Our target is a BrnT family toxin, or possibly one domain of it. The site spans a strand surface, including R41 to K45, I53, V55, F69, V71 and I81, together with neighbouring helices.

Target sequence: MIKLIIKRIIWLEEFIEKIYLKHNVKQKEVYEILFGNTLYRFVEKGHRKNENIFVGLGKTPNERYLIVFFVYKKDGSVLVISARDMTKKEKKHYDNEK

Starting antibody Fv: VH: EVQLVESGGGLVQPGGSLRLSCAASGFDVDDYSMHWVRQAPGKGLEWVASIQVRWGETSYADSVKGRFTISADTSKNTAYLQMNSLRAEDTAVYYCARLWFDYKKDDDISFTLAYWGQGTLVTVSS VL: DIQMTQSPSSLSASVGDRVTITCRASQSFSSDVAWYQQKPGKAPKLLIYSNDKLQSGVPSRFSGSRSGTDFTLTISSLQPEDFATYYCQQAYDYLITWTFGQGTKVEIK

Backbone model:
Amino acid sequence: MIKLIIKRIIWLEEFIEKIYLKHNVKQKEVYEILFGNTLYRFVEKGHRKNENIFVGLGKTPNERYLIVFFVYKKDGSVLVISARDMTKKEKKHYDNEK
Amino acid sequence: EVQLVESGGGLVQPGGSLRLSCAASGFDVDDYSMHWVRQAPGKGLEWVASIQVRWGETSYADSVKGRFTISADTSKNTAYLQMNSLRAEDTAVYYCARLWFDYKKDDDISFTLAYWGQGTLVTVSS
Amino acid sequence: DIQMTQSPSSLSASVGDRVTITCRASQSFSSDVAWYQQKPGKAPKLLIYSNDKLQSGVPSRFSGSRSGTDFTLTISSLQPEDFATYYCQQAYDYLITWTFGQGTKVEIK
């Protein structure tokens, strides 16, 4: 099981707006996922040294199933790239992993 | 420069086994997702299997589940496809491919196979 | 799982023609597609990612678009080197259960 220490979240305004307009996901919900009981998965190495791409799968207190895509930096900073509702297959995978 | 070189293709009888190799250079396989995609003669592309090497997460097409196993050896920087209980319909060119994840400010996330090997031919025939 | 249905399965066109290839997803939301070109005897080559973004080195005569579950690859002015088979592919799910369309063969006449 991957454990990530997230020290802070970096937000770019364009990503905040994109995530809300495209996926109806609020910053609050992203915080609920990243600082909740989250299943982290490595995607691939980032474009820059000491940066890696991860997803975080989780459920908000209001029972919304979300997947968060982010860059994890060596210093513990996270840049949120996108967030959306899980697909049916992703939700089944998450539920099986507990 | 990213390069993928498949090997291990050949002629095999039905029910036989064959192991394909995909030697990678220009990146560490441990940092990416590796994929096999096949193409039967005169037919379209069919995704076969994938592995996220760092975590050992694997996925398979229904047509090959239980018969094919994808794996990797990070010390050799190589991905493998072990093919067992081969059938005539498994005859194809097998390509190795690497995932590319893109995320630009002005678009959504994207998962694509941007890097491909040359392919290796597997013929299953009596 | 998302099924990708391509149309047409083949077409013939003249140099300079505008060519349109359509790919339809079986589900109505949150699908991104990639488009690949494959010439005989060669591996596929990524052309378009994220529905409408050109991969580096791809000529600007190629474009992609989306309307609902319909995804379109357009070649604005067909060139002789565009003779190939084109595949769409769903690229949305994290779990990466990849489905290619059946392909569209473009013949230049």
């Amino acid at each position: 099981m991957i454990k990530l220490i997230i020290k802070r979240i970096i937000w770019l305004e364009e990503f905040i707006e994109k995530i809300y307009l495209k996926h109806n996901v609020k910053q609050k919900e992203v915080y609920e996922i990243l600082f909740g009981n989250t299943l982290y998965r490595f995607v691939e190495k980032g474009h820059r040294k000491n940066e890696n791409i991860f997803v975080g799968l989780g459920k908000t207190p209001n029972e919304r199933y979300l997947i968060v895509f982010f860059v994890y930096k060596k210093d513990g900073s996270v840049l949120v790239i996108s967030a959306r509702d899980m697909t049916k297959k992703e939700k089944k995978h998450y539920d099986n992993e507990k | 420069e990213v390069q993928l070189v498949e090997s291990g293709g050949g002629l095999v009888q039905p029910g036989g086994s064959l192991r394909l190799s995909c030697a990678a250079s220009g990146f560490d396989v441990d940092d990416y997702s590796m994929h096999w995609v096949r193409q039967a003669p005169g037919k379209g592309l069919e995704w076969v299997a994938s592995i996220q090497v760092r975590w050992g997460e694997t996925s398979y097409a229904d047509s090959v589940k239980g018969r094919f196993t994808i794996s990797a050896d990070t010390s050799k920087n190589t991905a493998y496809l072990q093919m067992n209980s081969l059938r005539a319909e498994d005859t194809a060119v097998y390509y190795c491919a690497r995932l590319w994840f893109d995320y630009k400010k002005d678009d959504d996330i994207s998962f694509t196979l941007a890097y491909w090997g040359q392919g290796t031919l597997v013929t299953v025939s009596s | 799982d998302i099924q990708m249905t391509q149309s047409p399965s083949s077409l013939s066109a003249s140099v300079g023609d505008r060519v349109t290839i359509t790919c339809r997803a079986s589900q109505s939301f949150s699908s991104d597609v990639a488009w690949y070109q494959q010439k005989p005897g060669k591996a596929p080559k990524l052309l378009i990612y994220s529905n409408d973004k050109l991969q580096s080195g791809v000529p600007s005569r190629f474009s992609g678009s989306r309307s609902g579950t319909d995804f379109t690859l357009t070649i604005s002015s067909l060139q002789p080197e565009d003779f190939a088979t084109y595949y769409c592919q769903q690229a949305y799910d994290y779990l990466i259960t990849w489905t290619f369309g059946q392909g569209t063969k473009v013949e230049i006449k």

Binder residues carry H: for the heavy chain or L: for the light, numbered sequentially along each chain; residues without a prefix belong to the target. All structures here are predicted, and every verdict on binding comes from scoring them, with nothing measured. Each round modifies the reference, the best design so far.

Round 1 combines H:D31E, H:L99F, H:F111Y and L:Y92H, and is inferior by the score. The heavy-chain positions keep much the same contacts. In CDR-L3, histidine retains the backbone hydrogen bond to R84 but loses tyrosine's other bond and its packing there. That may be the cost, though no substitution is isolated.

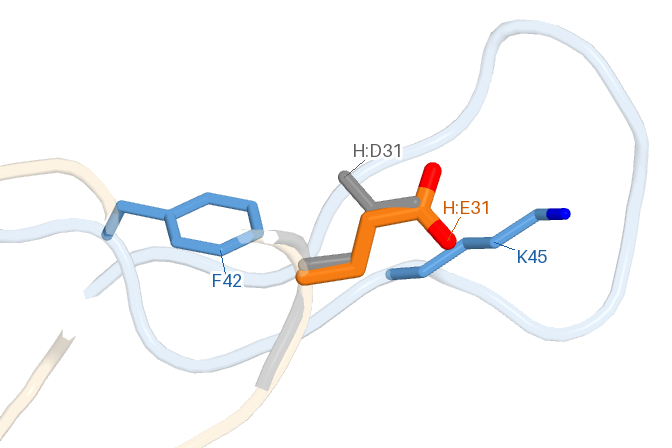
H:D31E beside F42 and K45, with the old side chain gray, the new one orange and target residues blue. Dashes in these pictures mark polar contacts in a single prediction; the description keeps to bonds found in a majority of the models.

Round 2, H:D108G, is predicted to be neutral. This CDR-H3 aspartate lies against K22 and hydrogen-bonds to H23 and S82, while glycine makes no lasting contact. Perhaps those bonds barely repay the cost of taking polar groups out of water.

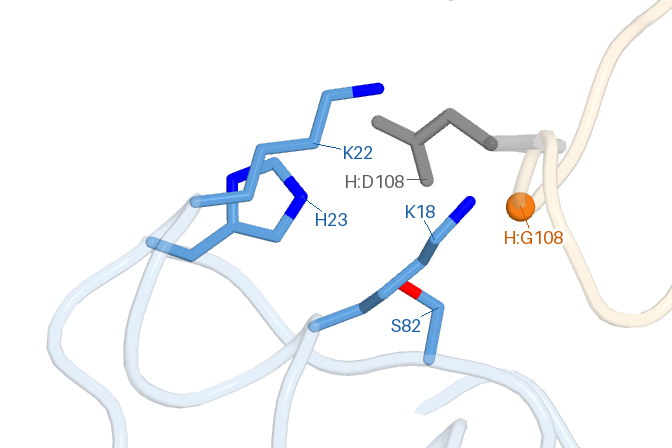
H:D108G with K18, K22, H23 and S82.

In round 3, with H:D31V, H:Y32E, H:Y103V and H:K105Y, the modelled interaction gets much weaker. No reliable pose emerges. Valine plausibly cannot replace the ring of H:Y103 against I53, V71 and I81, and glutamate at H:32 might repel E44, but we cannot assign blame.

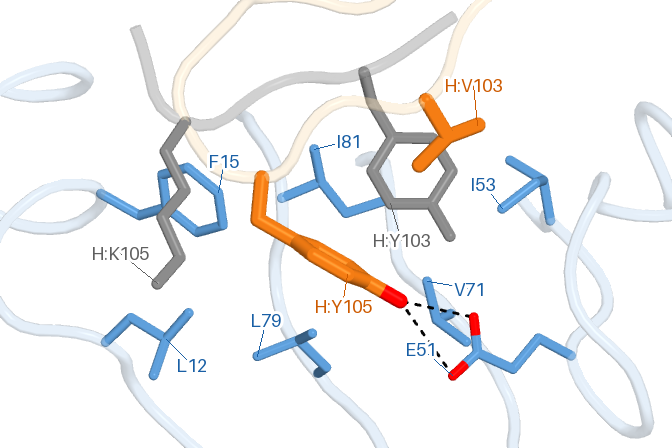
H:Y103V and H:K105Y with target residues including F15, I53, V71 and I81.

Round 4 tries L:D93Y, and the score holds level. The aspartate touches T87 and sits near the like-charged E90; tyrosine rests against E90 instead. Any relief from repulsion may be offset by the hydrophobic contacts that slip elsewhere.

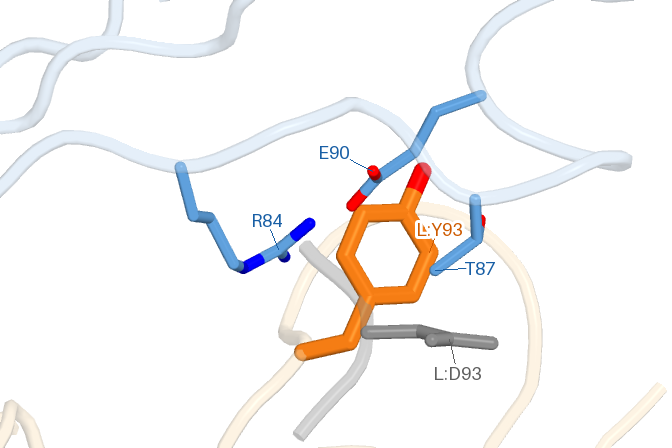
L:D93Y with R84, T87 and E90.

H:F101Q and H:K105L, in round 5, are together predicted to be deleterious. The phenylalanine in CDR-H3 covers V43, E44, I53 and F69, whereas glutamine reaches only E44. Leucine at H:105 keeps contact with F15, so the uncovered hydrophobic patch is the likelier cause.

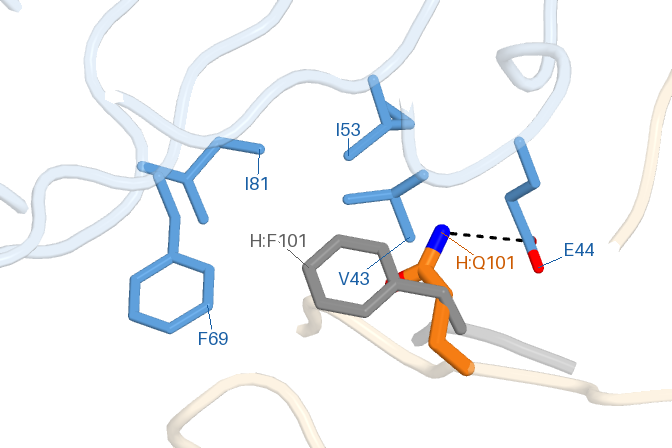
H:F101Q with V43, E44, I53, F69 and I81.

Round 6 makes H:W55N, which is superior by the score. Tryptophan in CDR-H2 leans on I2 and F42. Asparagine lies against R41 and F42 and hydrogen-bonds to the F42 backbone, suggesting that this stretch of strand suits a small polar partner. This becomes the reference.

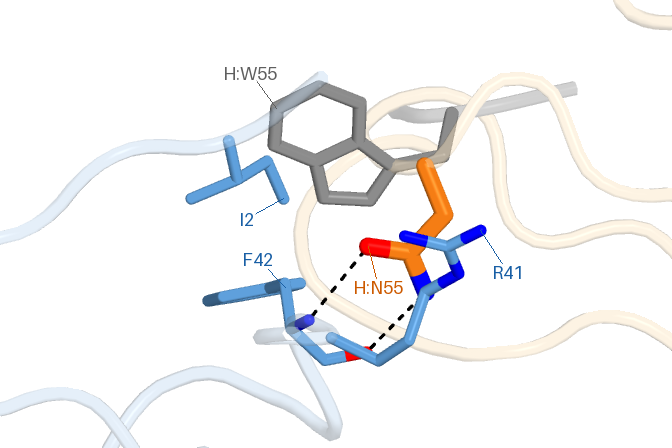
H:W55N with I2, R41 and F42.

With H:D31A in round 7, the modelled interaction weakens. The backbone hydrogen bond between CDR-H1 and K45 survives, but the packing against that lysine goes. Aspartate probably contributes both its reach and a complementary charge.

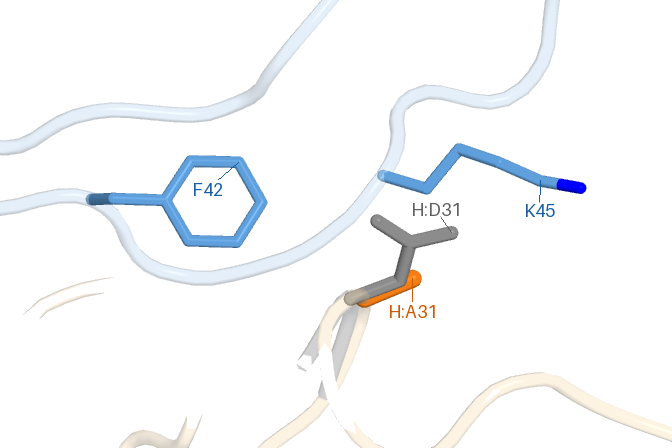
H:D31A with F42 and K45.

Round 8 brings H:Y32F, H:R54G, H:Y103T and H:K105R, and is far inferior by the score. The complex can no longer be placed with confidence. Glycine removes the side chain that lay on F42, and H:103 again loses its ring; either could matter.

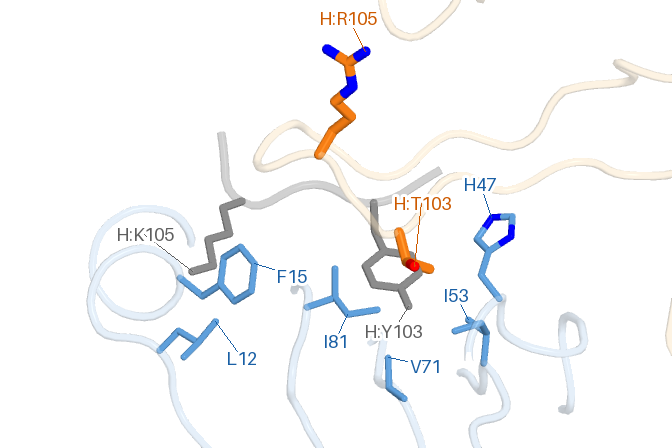
H:Y103T and H:K105R with target residues including F15, I53, V71 and I81.

Round 9 pairs H:W100K with H:K104D and is predicted to be beneficial. H:100 only grazes E44 before and after. H:104, formerly brushing F15 and K18, now makes a backbone hydrogen bond to K18. Both new charges complement their target neighbours, which may help, though we cannot divide the credit. Both enter the reference.

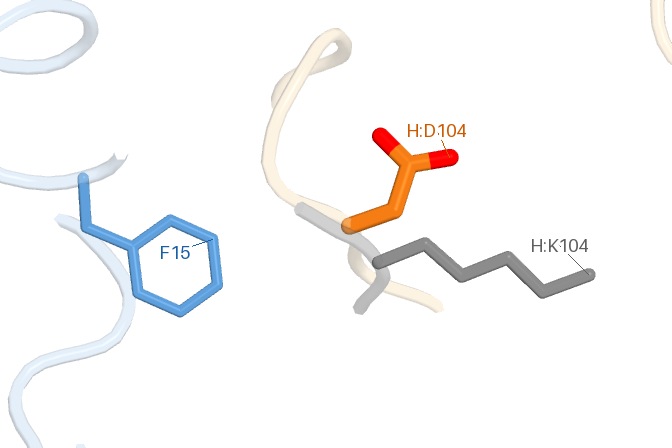
H:K104D near F15.

In round 10, H:K105P and H:I109P leave the modelled interaction about the same. Proline at H:105 keeps the contacts with E14 and F15, and proline at H:109 keeps F69 and adds S82. This part of CDR-H3 seems to tolerate rigid residues.

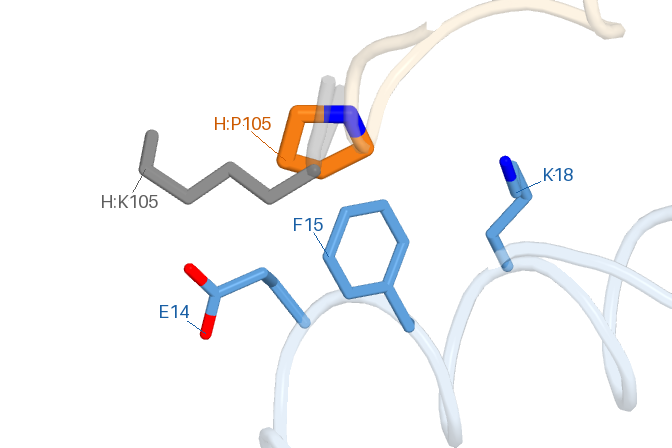
H:K105P with E14, F15 and K18.

Round 11 takes H:K105P alone, and it is neutral by the score. Proline again sits against E14 and F15, so the lysine's charge appears dispensable. The reference keeps lysine.

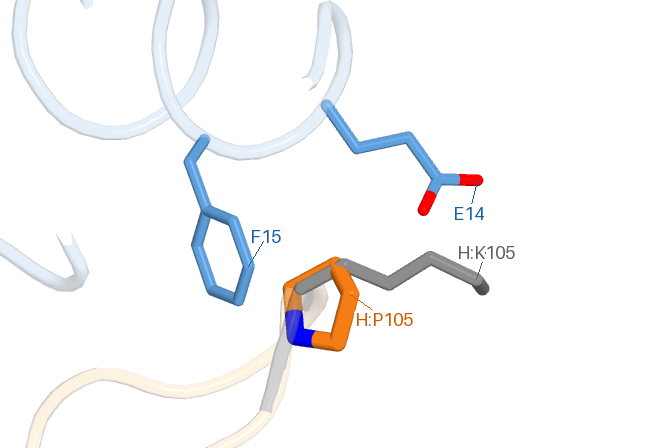
H:K105P with E14 and F15.

H:Y32R and L:D93G make up round 12, with no clear change in predicted binding. Arginine forms a salt bridge with E44 and a hydrogen bond to the K45 backbone, where tyrosine simply packed. Glycine largely withdraws from T87 and E90. Gains and losses may cancel, or both may be small.

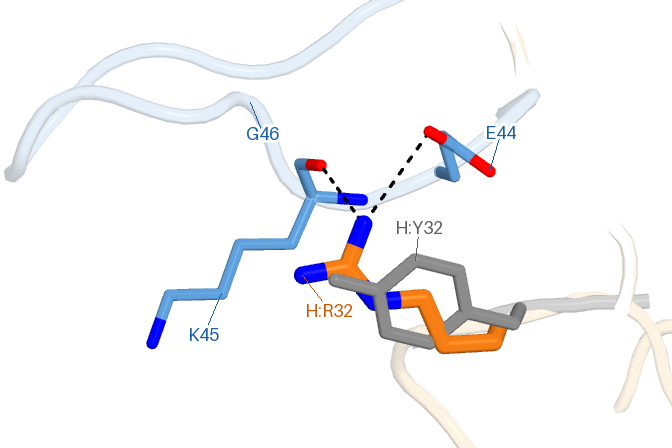
H:Y32R with E44, K45 and G46.

Round 13, H:K105R with H:D108R, scores on a par with the reference. H:R105 adds a salt bridge to E14, while H:R108 gives up the bonds to H23 and S82. As with glycine earlier, losing those bonds brings no evident penalty.

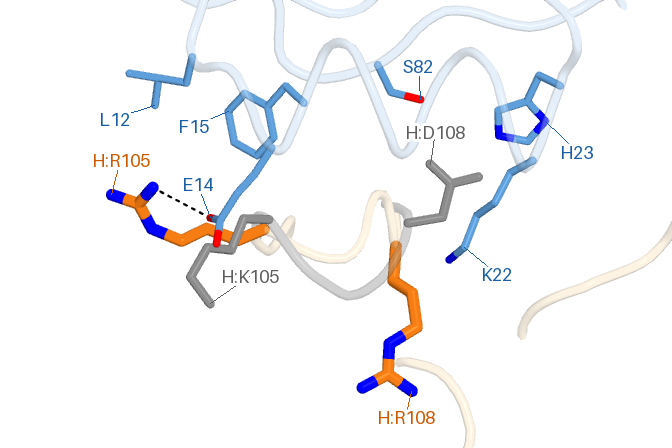
H:K105R and H:D108R with target residues including E14, F15, K22, H23 and S82.

Round 14 introduces H:F101N, and the modelled interaction gets weaker. Asparagine keeps the backbone hydrogen bond to E44 and adds another, but abandons V43, I53 and F69. This echoes the glutamine result, now with a single substitution: polar bonding apparently cannot replace the ring's hydrophobic contact.

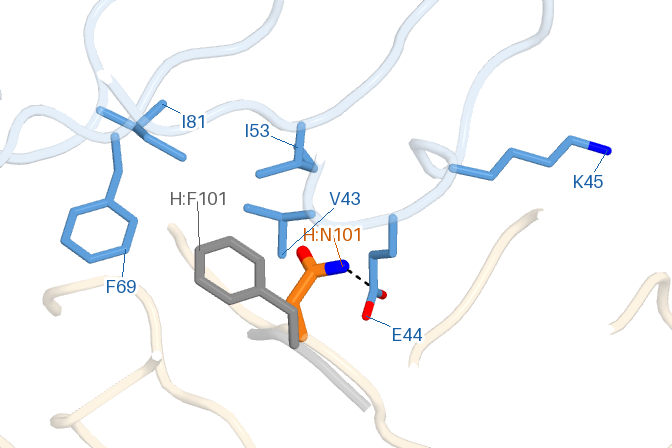
H:F101N with target residues including V43, E44, I53 and F69.

For L:T97Y, in round 15, the prediction is neutral. Threonine hydrogen-bonds to K89 and lies against it, while tyrosine hardly reaches it. That CDR-L3 contact seems to contribute little.

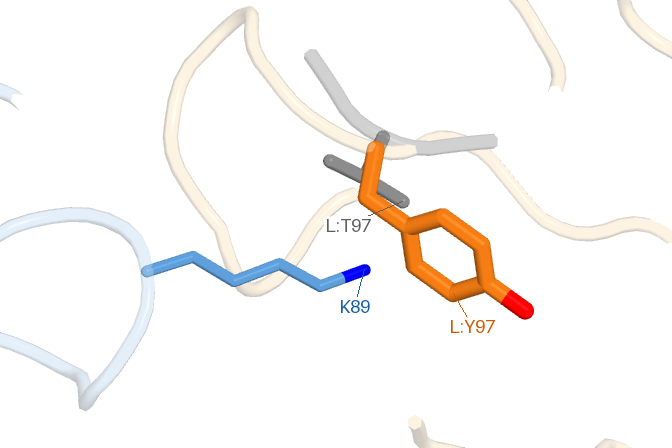
L:T97Y with K89.

Round 16 combines H:D31L, H:Y32A, H:F111D and L:S30I, which are predicted to be strongly deleterious. There is no trustworthy pose to inspect. The set strips CDR-H1 of the side chains that met E44 and K45 and puts a charge where phenylalanine met F69, all plausible liabilities.

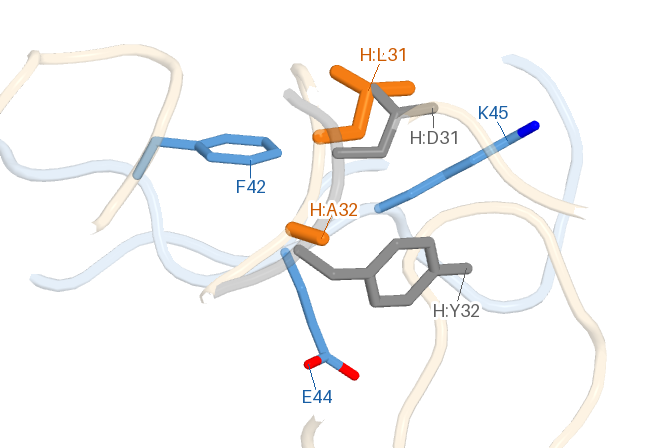
H:D31L and H:Y32A laid onto the reference pose, with F42, E44 and K45.

With H:D31F, H:R54F, H:F101W and H:D108L in round 17, the modelled interaction weakens sharply, and the pose is uncertain. Tryptophan might be too large for the patch at I53 and F69, but the contacts of H:31 with K45 and H:54 with F42 are also at stake.

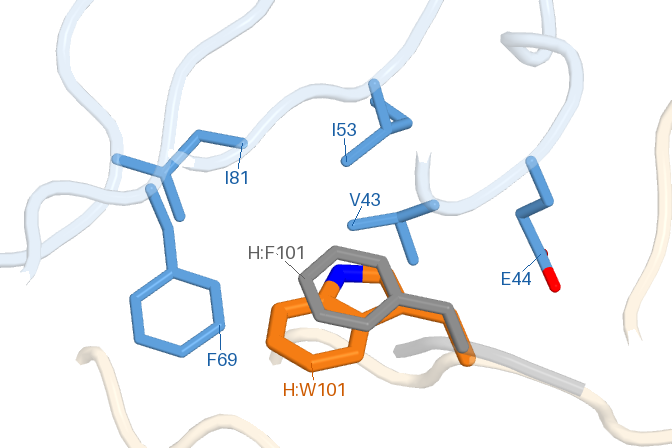
H:F101W laid onto the reference pose, with V43, E44, I53, F69 and I81.

Round 18 joins H:K105P, H:F111Y, L:S30D and L:L95P, and is superior by the score. In CDR-L1, serine only skimmed H23, while aspartate settles against K22 and H23, a sensible home for a negative charge. H:Y111 loosens its contact with F69, L:P95 keeps H93 but leaves K89, and H:P105 stays on E14 and F15. Since H:K105P alone was neutral, the gain probably involves the others; L:S30D is an attractive but unproven explanation. The whole set is kept.

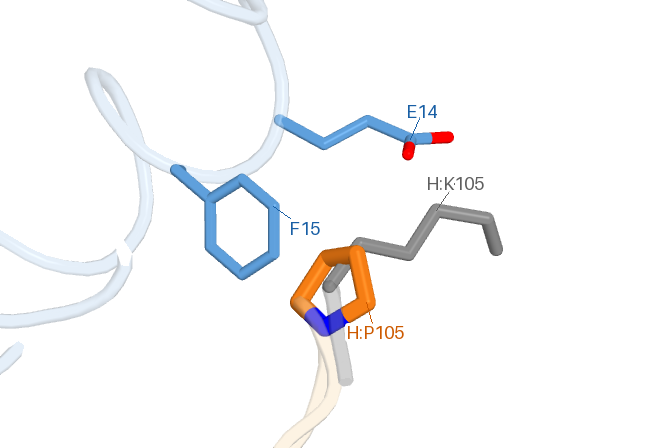
H:K105P with E14 and F15.

This is our best design, far superior to the start by the score and with a confidently predicted interface. It carries H:W55N, H:W100K, H:K104D, H:K105P, H:F111Y, L:S30D and L:L95P.

Final sequence: VH: EVQLVESGGGLVQPGGSLRLSCAASGFDVDDYSMHWVRQAPGKGLEWVASIQVRNGETSYADSVKGRFTISADTSKNTAYLQMNSLRAEDTAVYYCARLKFDYDPDDDISYTLAYWGQGTLVTVSS VL: DIQMTQSPSSLSASVGDRVTITCRASQSFDSDVAWYQQKPGKAPKLLIYSNDKLQSGVPSRFSGSRSGTDFTLTISSLQPEDFATYYCQQAYDYPITWTFGQGTKVEIK

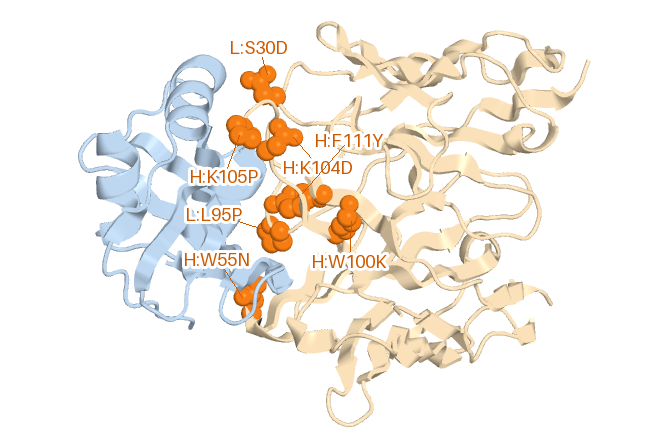
The whole final complex, with the target pale blue, the binder pale orange and side chains that differ from the start as orange spheres.

So what does this target want? The predictions favor phenylalanine at H:101 over V43, I53 and F69, aspartate at H:31 beside K45, and asparagine at H:55 bonding to the F42 backbone. Single substitutions support each of these. Tyrosines at H:103, against F15, V71 and I81, and at L:92, beside R84 and T87, look worth keeping, though they changed only in groups. L:Y94 also spans R41, V55 and E90, but is untested.

Around that core, the better-scoring combinations place lysine at H:100 near E44 and aspartates at H:104 and L:30, toward the basic helix bearing K18 and K22. H:105, H:108, L:93 and L:97 appear tolerant, and designs with new salt bridges to E14 or E44 show no net predicted gain. The predictions argue against polar replacements at H:101, trimming H:31 to alanine, and changing several of the central heavy-chain contacts at once.